# Fitting a helical minibinder to RNase R

The binding site on this target, ribonuclease R (RNase R), mixes oily side chains with charged residues and exposed loop backbone. A binder has to cover the greasy parts without stranding polar groups away from water.

Target sequence: MSDYDEDNIFAKILRGEAPCVKIYEDADTLAFMDVMPQAEGHVLVIPKAEACDMMDLNGAMAQKLIVNVQKIARAVKSALGCPGVMLAQLNGSAAGQTVFHTHFHIIPRHDGVDLGFHAKEMEAPEALEKIAEKIRPLISETTA

Starting binder, 63 residues: SDSDEILEKIKERLKQPDLTPTELYSLAYKLFGVLMESKGDSEIRRKVPKLFEKIRKRLKRFQ

Backbone model:
Amino acid sequence: MSDYDEDNIFAKILRGEAPCVKIYEDADTLAFMDVMPQAEGHVLVIPKAEACDMMDLNGAMAQKLIVNVQKIARAVKSALGCPGVMLAQLNGSAAGQTVFHTHFHIIPRHDGVDLGFHAKEMEAPEALEKIAEKIRPLISETTA
Amino acid sequence: SDSDEILEKIKERLKQPDLTPTELYSLAYKLFGVLMESKGDSEIRRKVPKLFEKIRKRLKRFQ
């Protein structure tokens, strides 16, 4: 059993109580732009199920989540034209988790560019929306 | 306005010395929400970068 805090910021986004730049949504999953990106095009993918970390998520939901992560990562890679994509998922504060609603990071990577801590300035909503517009139409492209 | 009230609450929260990374990320998303809802309000756009930099500097302490 987990101590899921229903007032965490991702829970609020899921309930529509905080806005986000949405990229993808289905019955089980929401994806949106990170507002403190570590690289241009940094995306977050979350299950709608209340799970603090991956150990709290049931297997059926975990399967749906990872399939959607793959699909969205393809779209991010294609839209950004980046040679690599980092997928990261952290469990617990000791591993670096900072929001206790489990989530995957999709982080575009470029040769010779170190992973940034966070952008020095908050990305304008318009800038995030421009990136999102490039990603959204590519998400329906899948090998399955 | 609701946006001004939220910004003042964020400003007051950032005076607290022992905010955790979890709390700081939550404030960042609230700040982004204010920015989205402002629709270009000049006062909001002036205040947001200052508060964001405070959040970012606090998070850097955990590197």

The binder met the target with its second and third helices. All structures and effects on binding here were computed from a model of the interface, not measured.

## The two contact helices

Trial 1 combined T22E and F52A. Binder T22 hydrogen-bonded to the backbone of target T98 and touched F100, while binder F52 lay against target M36 and A119 through M122. Predicted affinity hardly moved, and the starting sequence remained the working design. E22 made a backbone hydrogen bond to target T98 and touched V99, and A52 kept only M122. Either the ring was dispensable or the edits offset each other.

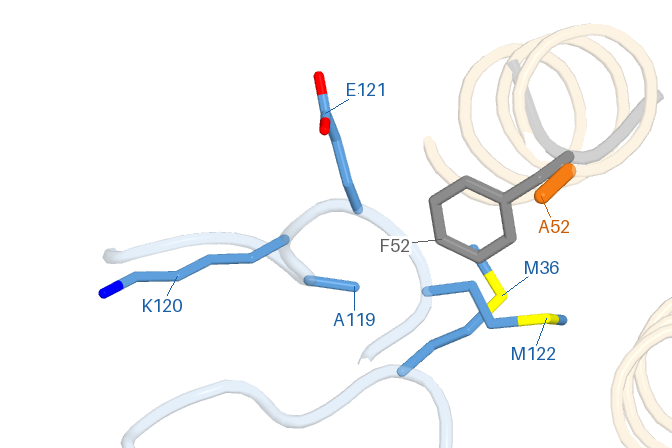
F52A beside target M36 and A119 through M122, with the old side chain gray, the new one orange and target residues blue. Throughout, dashed lines are the polar contacts of just the one model drawn; the description keeps to bonds found in a majority of the models.

In trial 2, S26V replaced a serine that grazed target I9. Predicted affinity increased, and V26 entered the working design. The valine rested against target K12, and binder Y25 gained contact with target I9. Lysine has a long hydrocarbon stem, which plausibly suited a small nonpolar neighbor.

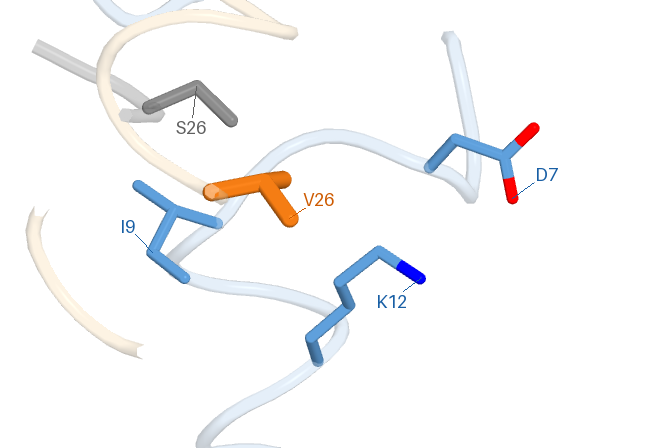
S26V with target D7, I9 and K12.

Trial 3 made V26D and R56S, changing the valine on target K12 and an arginine then resting on target F117. The pair scored below the working design. D26 only brushed target I9 and K12, and S56 scarcely reached A119 and K120. Lost packing at either position could have been responsible.

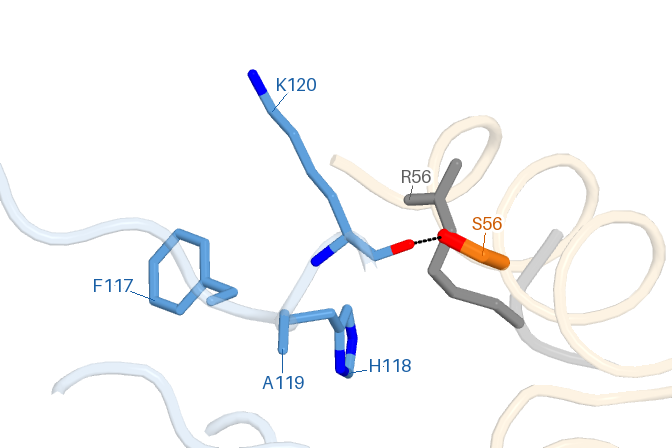
R56S beside target F117 through K120.

## Around target M122

Trial 4 tested F32Y alone. Binder F32, on helix 2, sat in a pocket of target V21, V35, M122, P125 and L128. Predicted affinity decreased sharply. The tyrosine hydrogen-bonded to the backbone of target E123 but lost V21, suggesting that the bond did not repay the cost of fitting a hydroxyl into this oily space.

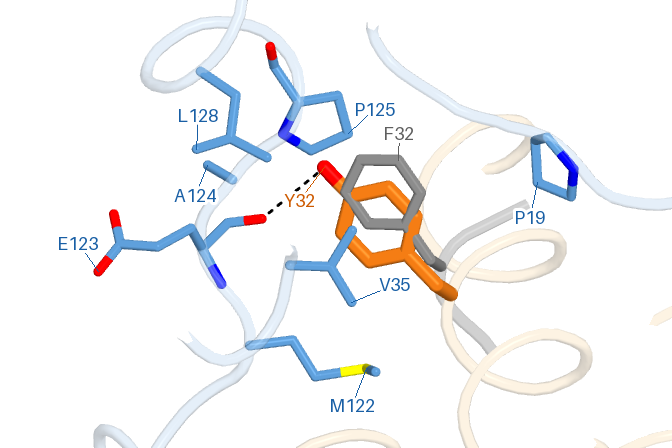
F32Y among target V35, M122, E123, P125 and L128.

Trial 5 paired P49Y with R56S on helix 3. The proline had no lasting target contact, and the arginine lay on target F117. This design scored above the working design, so both edits were kept. Y49 packed against target M122, while S56 made only glancing contacts. An aromatic ring on methionine is an attractive explanation, although neither edit was tested alone.

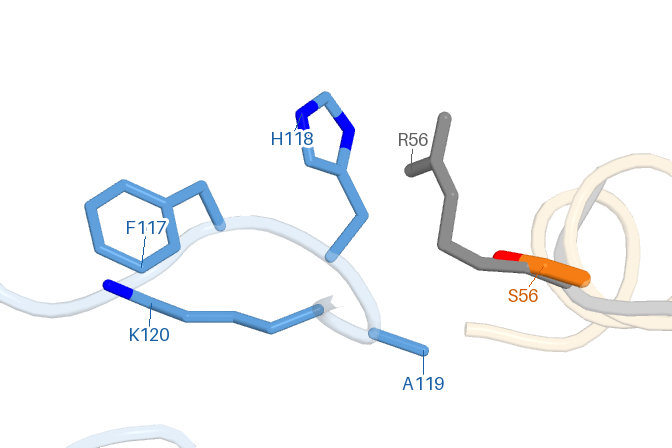
R56S with target F117, H118, A119 and K120.

In trial 6, L35W enlarged a helix 2 leucine that touched target M122 and P125. The variant scored far below the working design. The tryptophan could not be placed reliably, so crowding is only a guess at the cause.

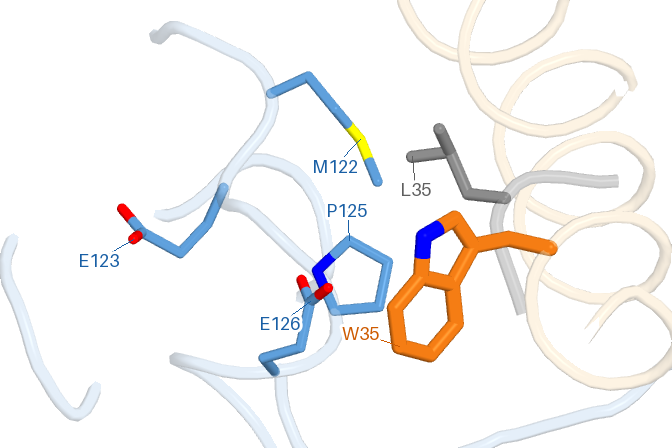
L35W near target M122, E123, P125 and E126.

Trial 7 brought together F32W, G33S and F62M. Binder F32 occupied its pocket, while G33 and F62 lightly touched target P19 and T98, respectively. Predicted affinity decreased. W32 kept the pocket contacts and added target P19, C20 and a hydrogen bond to the E123 backbone. S33 met target P19, and M62 had no steady partner. However, binder Y25 lost its hydrogen bond to target T98 and binder V26 left target K12, so the added bulk may have shifted the helix.

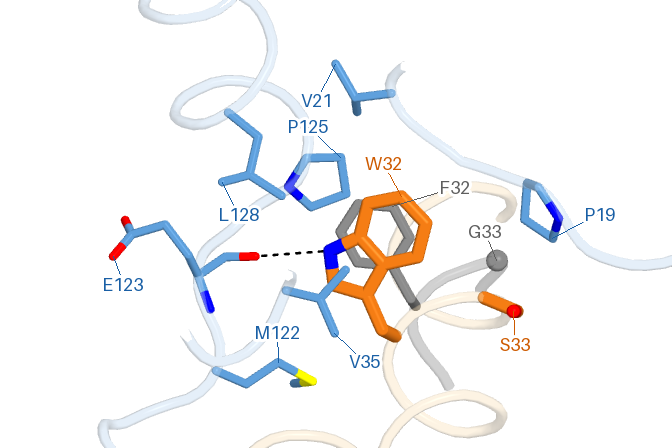
F32W and G33S with target P19, V21, V35, M122, E123, P125 and L128.

## Along helix 2

Trial 8 made P21L, Y29L and M36Y. Binder P21 skimmed target T98, binder Y29 covered target I9, I13 and V35, and binder M36 spanned target P19 and P125. A large decrease in predicted affinity followed. L21 settled against target T98, but L29 lost I13 and Y36 lost P19. Poorer coverage of these nonpolar residues probably hurt, though the blame cannot be divided.

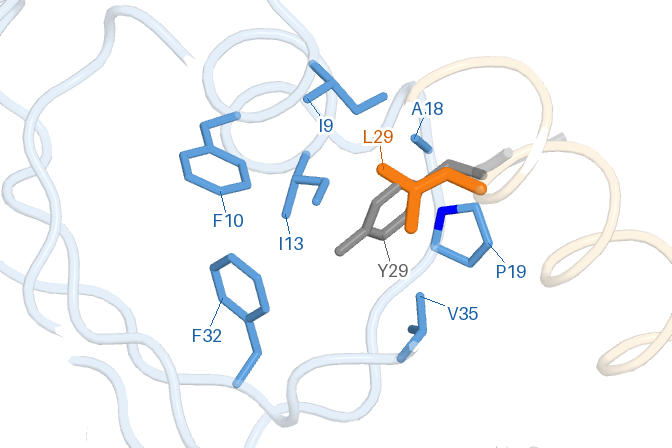
Y29L facing target I9, I13 and V35.

Trial 9 changed only the proline at the fringe of target T98, with P21A. Predicted affinity increased, and the alanine was carried forward. It touched T98 just as lightly, so the contacts did not explain the gain.

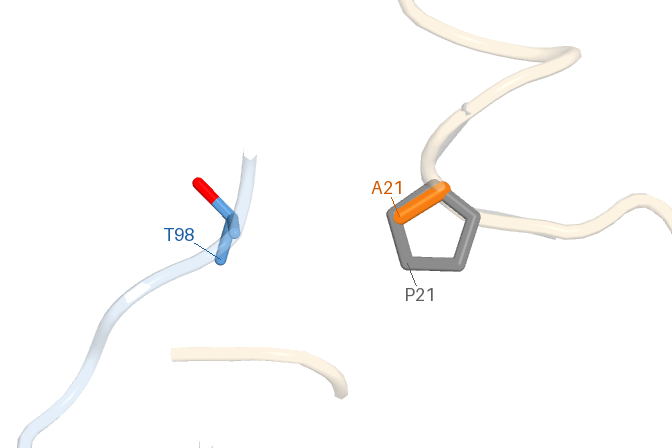
P21A next to target T98.

Trial 10 combined V26D, K30D and F32Y. Binder V26 leaned on target K12, binder K30 had no steady partner, and the phenylalanine filled its pocket. The result scored far below the working design. D26 merely grazed target I9, D30 stayed unengaged, and Y32 lost target V21. Packing losses at two sites may have added up.

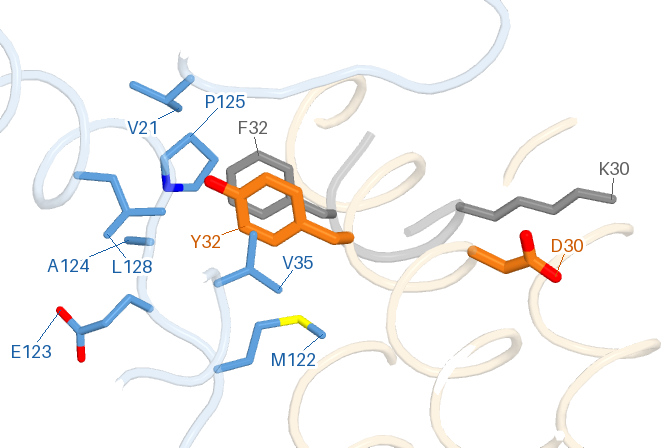
F32Y and K30D, shown with target V21, V35, M122, P125 and L128.

In trial 11, the pocket edit F32Y came with K60E, at a helix 3 lysine that then had no stable target contact. Predicted affinity decreased. E60 scarcely reached target K120, Y32 again lacked V21, and binder L31 came away from target M122. The tyrosine seemed the likelier cause.

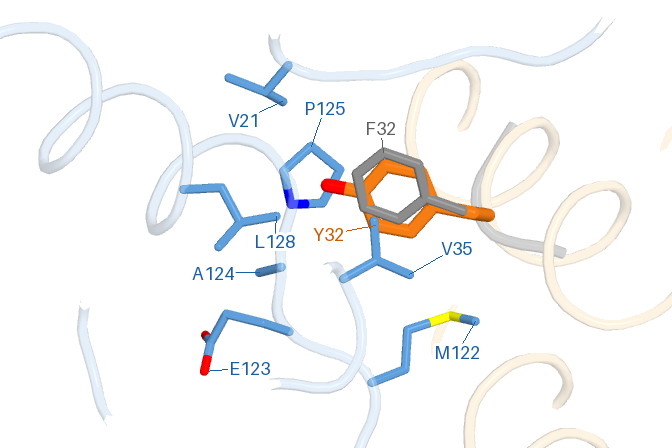
F32Y surrounded by target V21, V35, M122, P125 and L128.

Trial 12 introduced T22Q, G33A and K39P. Binder T22 now brushed target D5, D7 and N8, binder G33 brushed target P19, and K39, in a binder loop, had no regular contact. The variant scored level with the working design and was not kept. Q22 hydrogen-bonded to target D5 and packed against D7 and N8, A33 met target P19, and P39 stayed clear. Exposed hydrogen bonds compete with water, which may have limited their value.

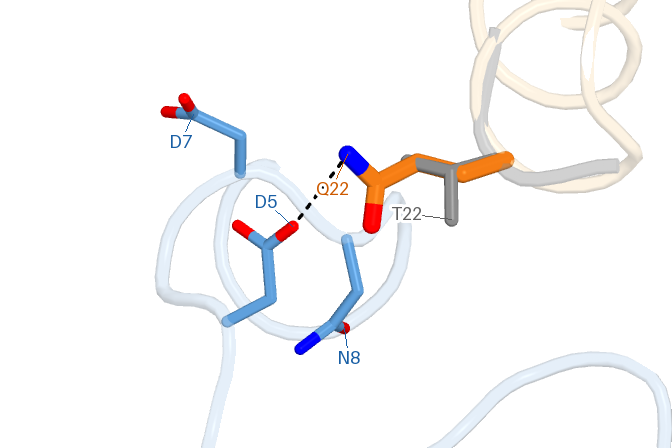
T22Q beside target D5, D7 and N8.

Trial 13 applied F32Y alone to the current working design, where the phenylalanine still touched target V21, V35, M122, P125 and L128. It scored below that design. The losses seen in trial 11 recurred, Y32 from target V21 and binder L31 from target M122, so K60E was not needed to produce them.

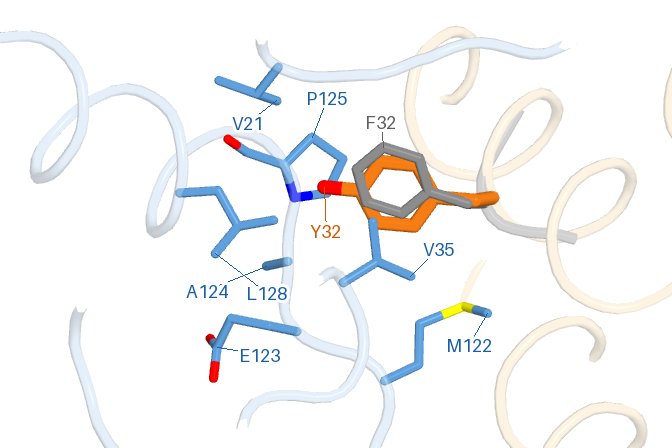
F32Y with target V21, V35, M122, P125 and L128.

Trial 14 made L7A, T22Q and V26D. Binder L7, on helix 1, had no steady target contact, T22 skimmed target D5, D7 and N8, and V26 rested on target K12. Predicted affinity increased, and all three edits joined the working design. Q22 hydrogen-bonded to target D5 and touched N8, while D26 formed a salt bridge with target K12. That charge pair, absent when V26D appeared in trials 3 and 10, may have helped. It seemed to depend on the surrounding sequence, and no single edit can take the credit.

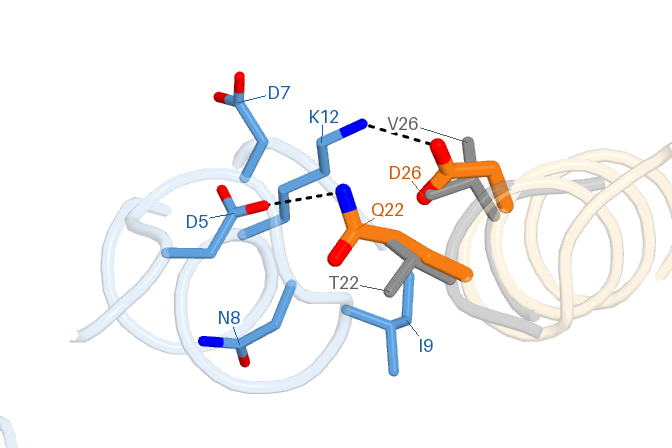
T22Q and V26D facing target D5, D7, N8, I9 and K12.

Trial 15 grouped F32Y, G33A and I55V, changing the pocket phenylalanine, the glycine near target P19 and a helix 3 isoleucine without a steady target partner. The combination scored below the working design. A33 packed against target P19 and V55 remained uninvolved. Y32 once more lost target V21, consistent with a pocket better shaped for phenylalanine.

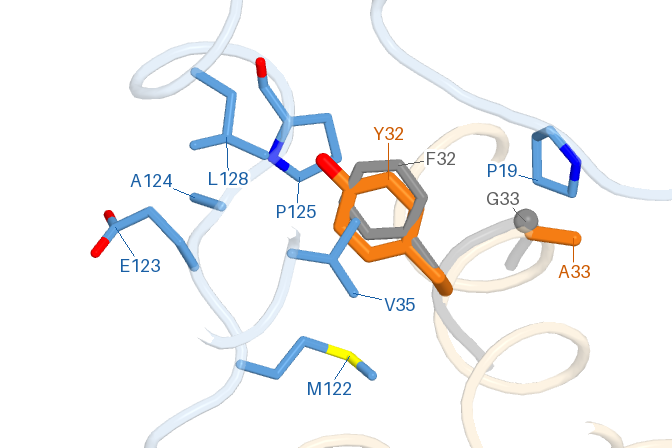
F32Y and G33A among target P19, V35, M122, P125 and L128.

Trial 16 paired K9R with M36V. Binder K9, on helix 1, made no lasting target contact, while binder M36 lay against target P19 and P125. Predicted affinity decreased steeply. R9 found no partner and V36 still touched both prolines, but binder Q22 lost target N8, and binder Y25 lost target I9 and its hydrogen bond to T98. A short, branched valine suits helices less well than methionine and may have changed how helix 2 sat, though the edit was not isolated.

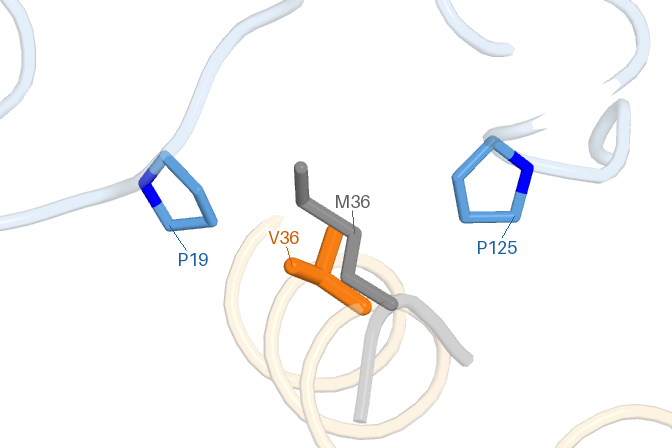
M36V beside target P19 and P125.

## What the site wants

The best design came from trial 14 and carried L7A, P21A, T22Q, S26D, P49Y and R56S. It scored far above the start, with a confidently predicted interface.

Final binder: SDSDEIAEKIKERLKQPDLTAQELYDLAYKLFGVLMESKGDSEIRRKVYKLFEKISKRLKRFQ

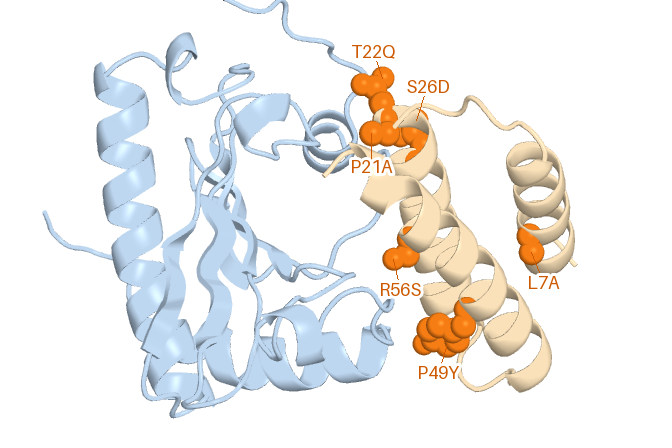
The final complex, with the target pale blue, the binder pale orange and side chains that differ from the start as orange spheres.

The predictions favored a closely fitted nonpolar center on helix 2. That meant phenylalanine at binder position 32 for the pocket by target V21, Y29 over target I9, I13 and V35, leucine at 35 against target M122 and P125, and flexible methionine at 36 across target P19 and P125. Binder Y25, never edited, added packing and a hydrogen bond to target T98. On helix 3, the best design placed aromatic Y49 and F52 against target M122.

Around this center, the favored design matched polar partners: binder Q22 with target D5, binder D26 with target K12, binder R45 with target E126, and binder S56 with the backbone of target K120. Alanine was preferred to proline at binder position 21.

The clearest edits to avoid were F32Y and L35W, each of which decreased predicted affinity alone. F32W and replacements of binder Y29 or M36 also fared poorly, but were tried only alongside other edits. Extra contacts did not reliably help, and the predictions favored keeping the fit of the center intact while adjusting its edges.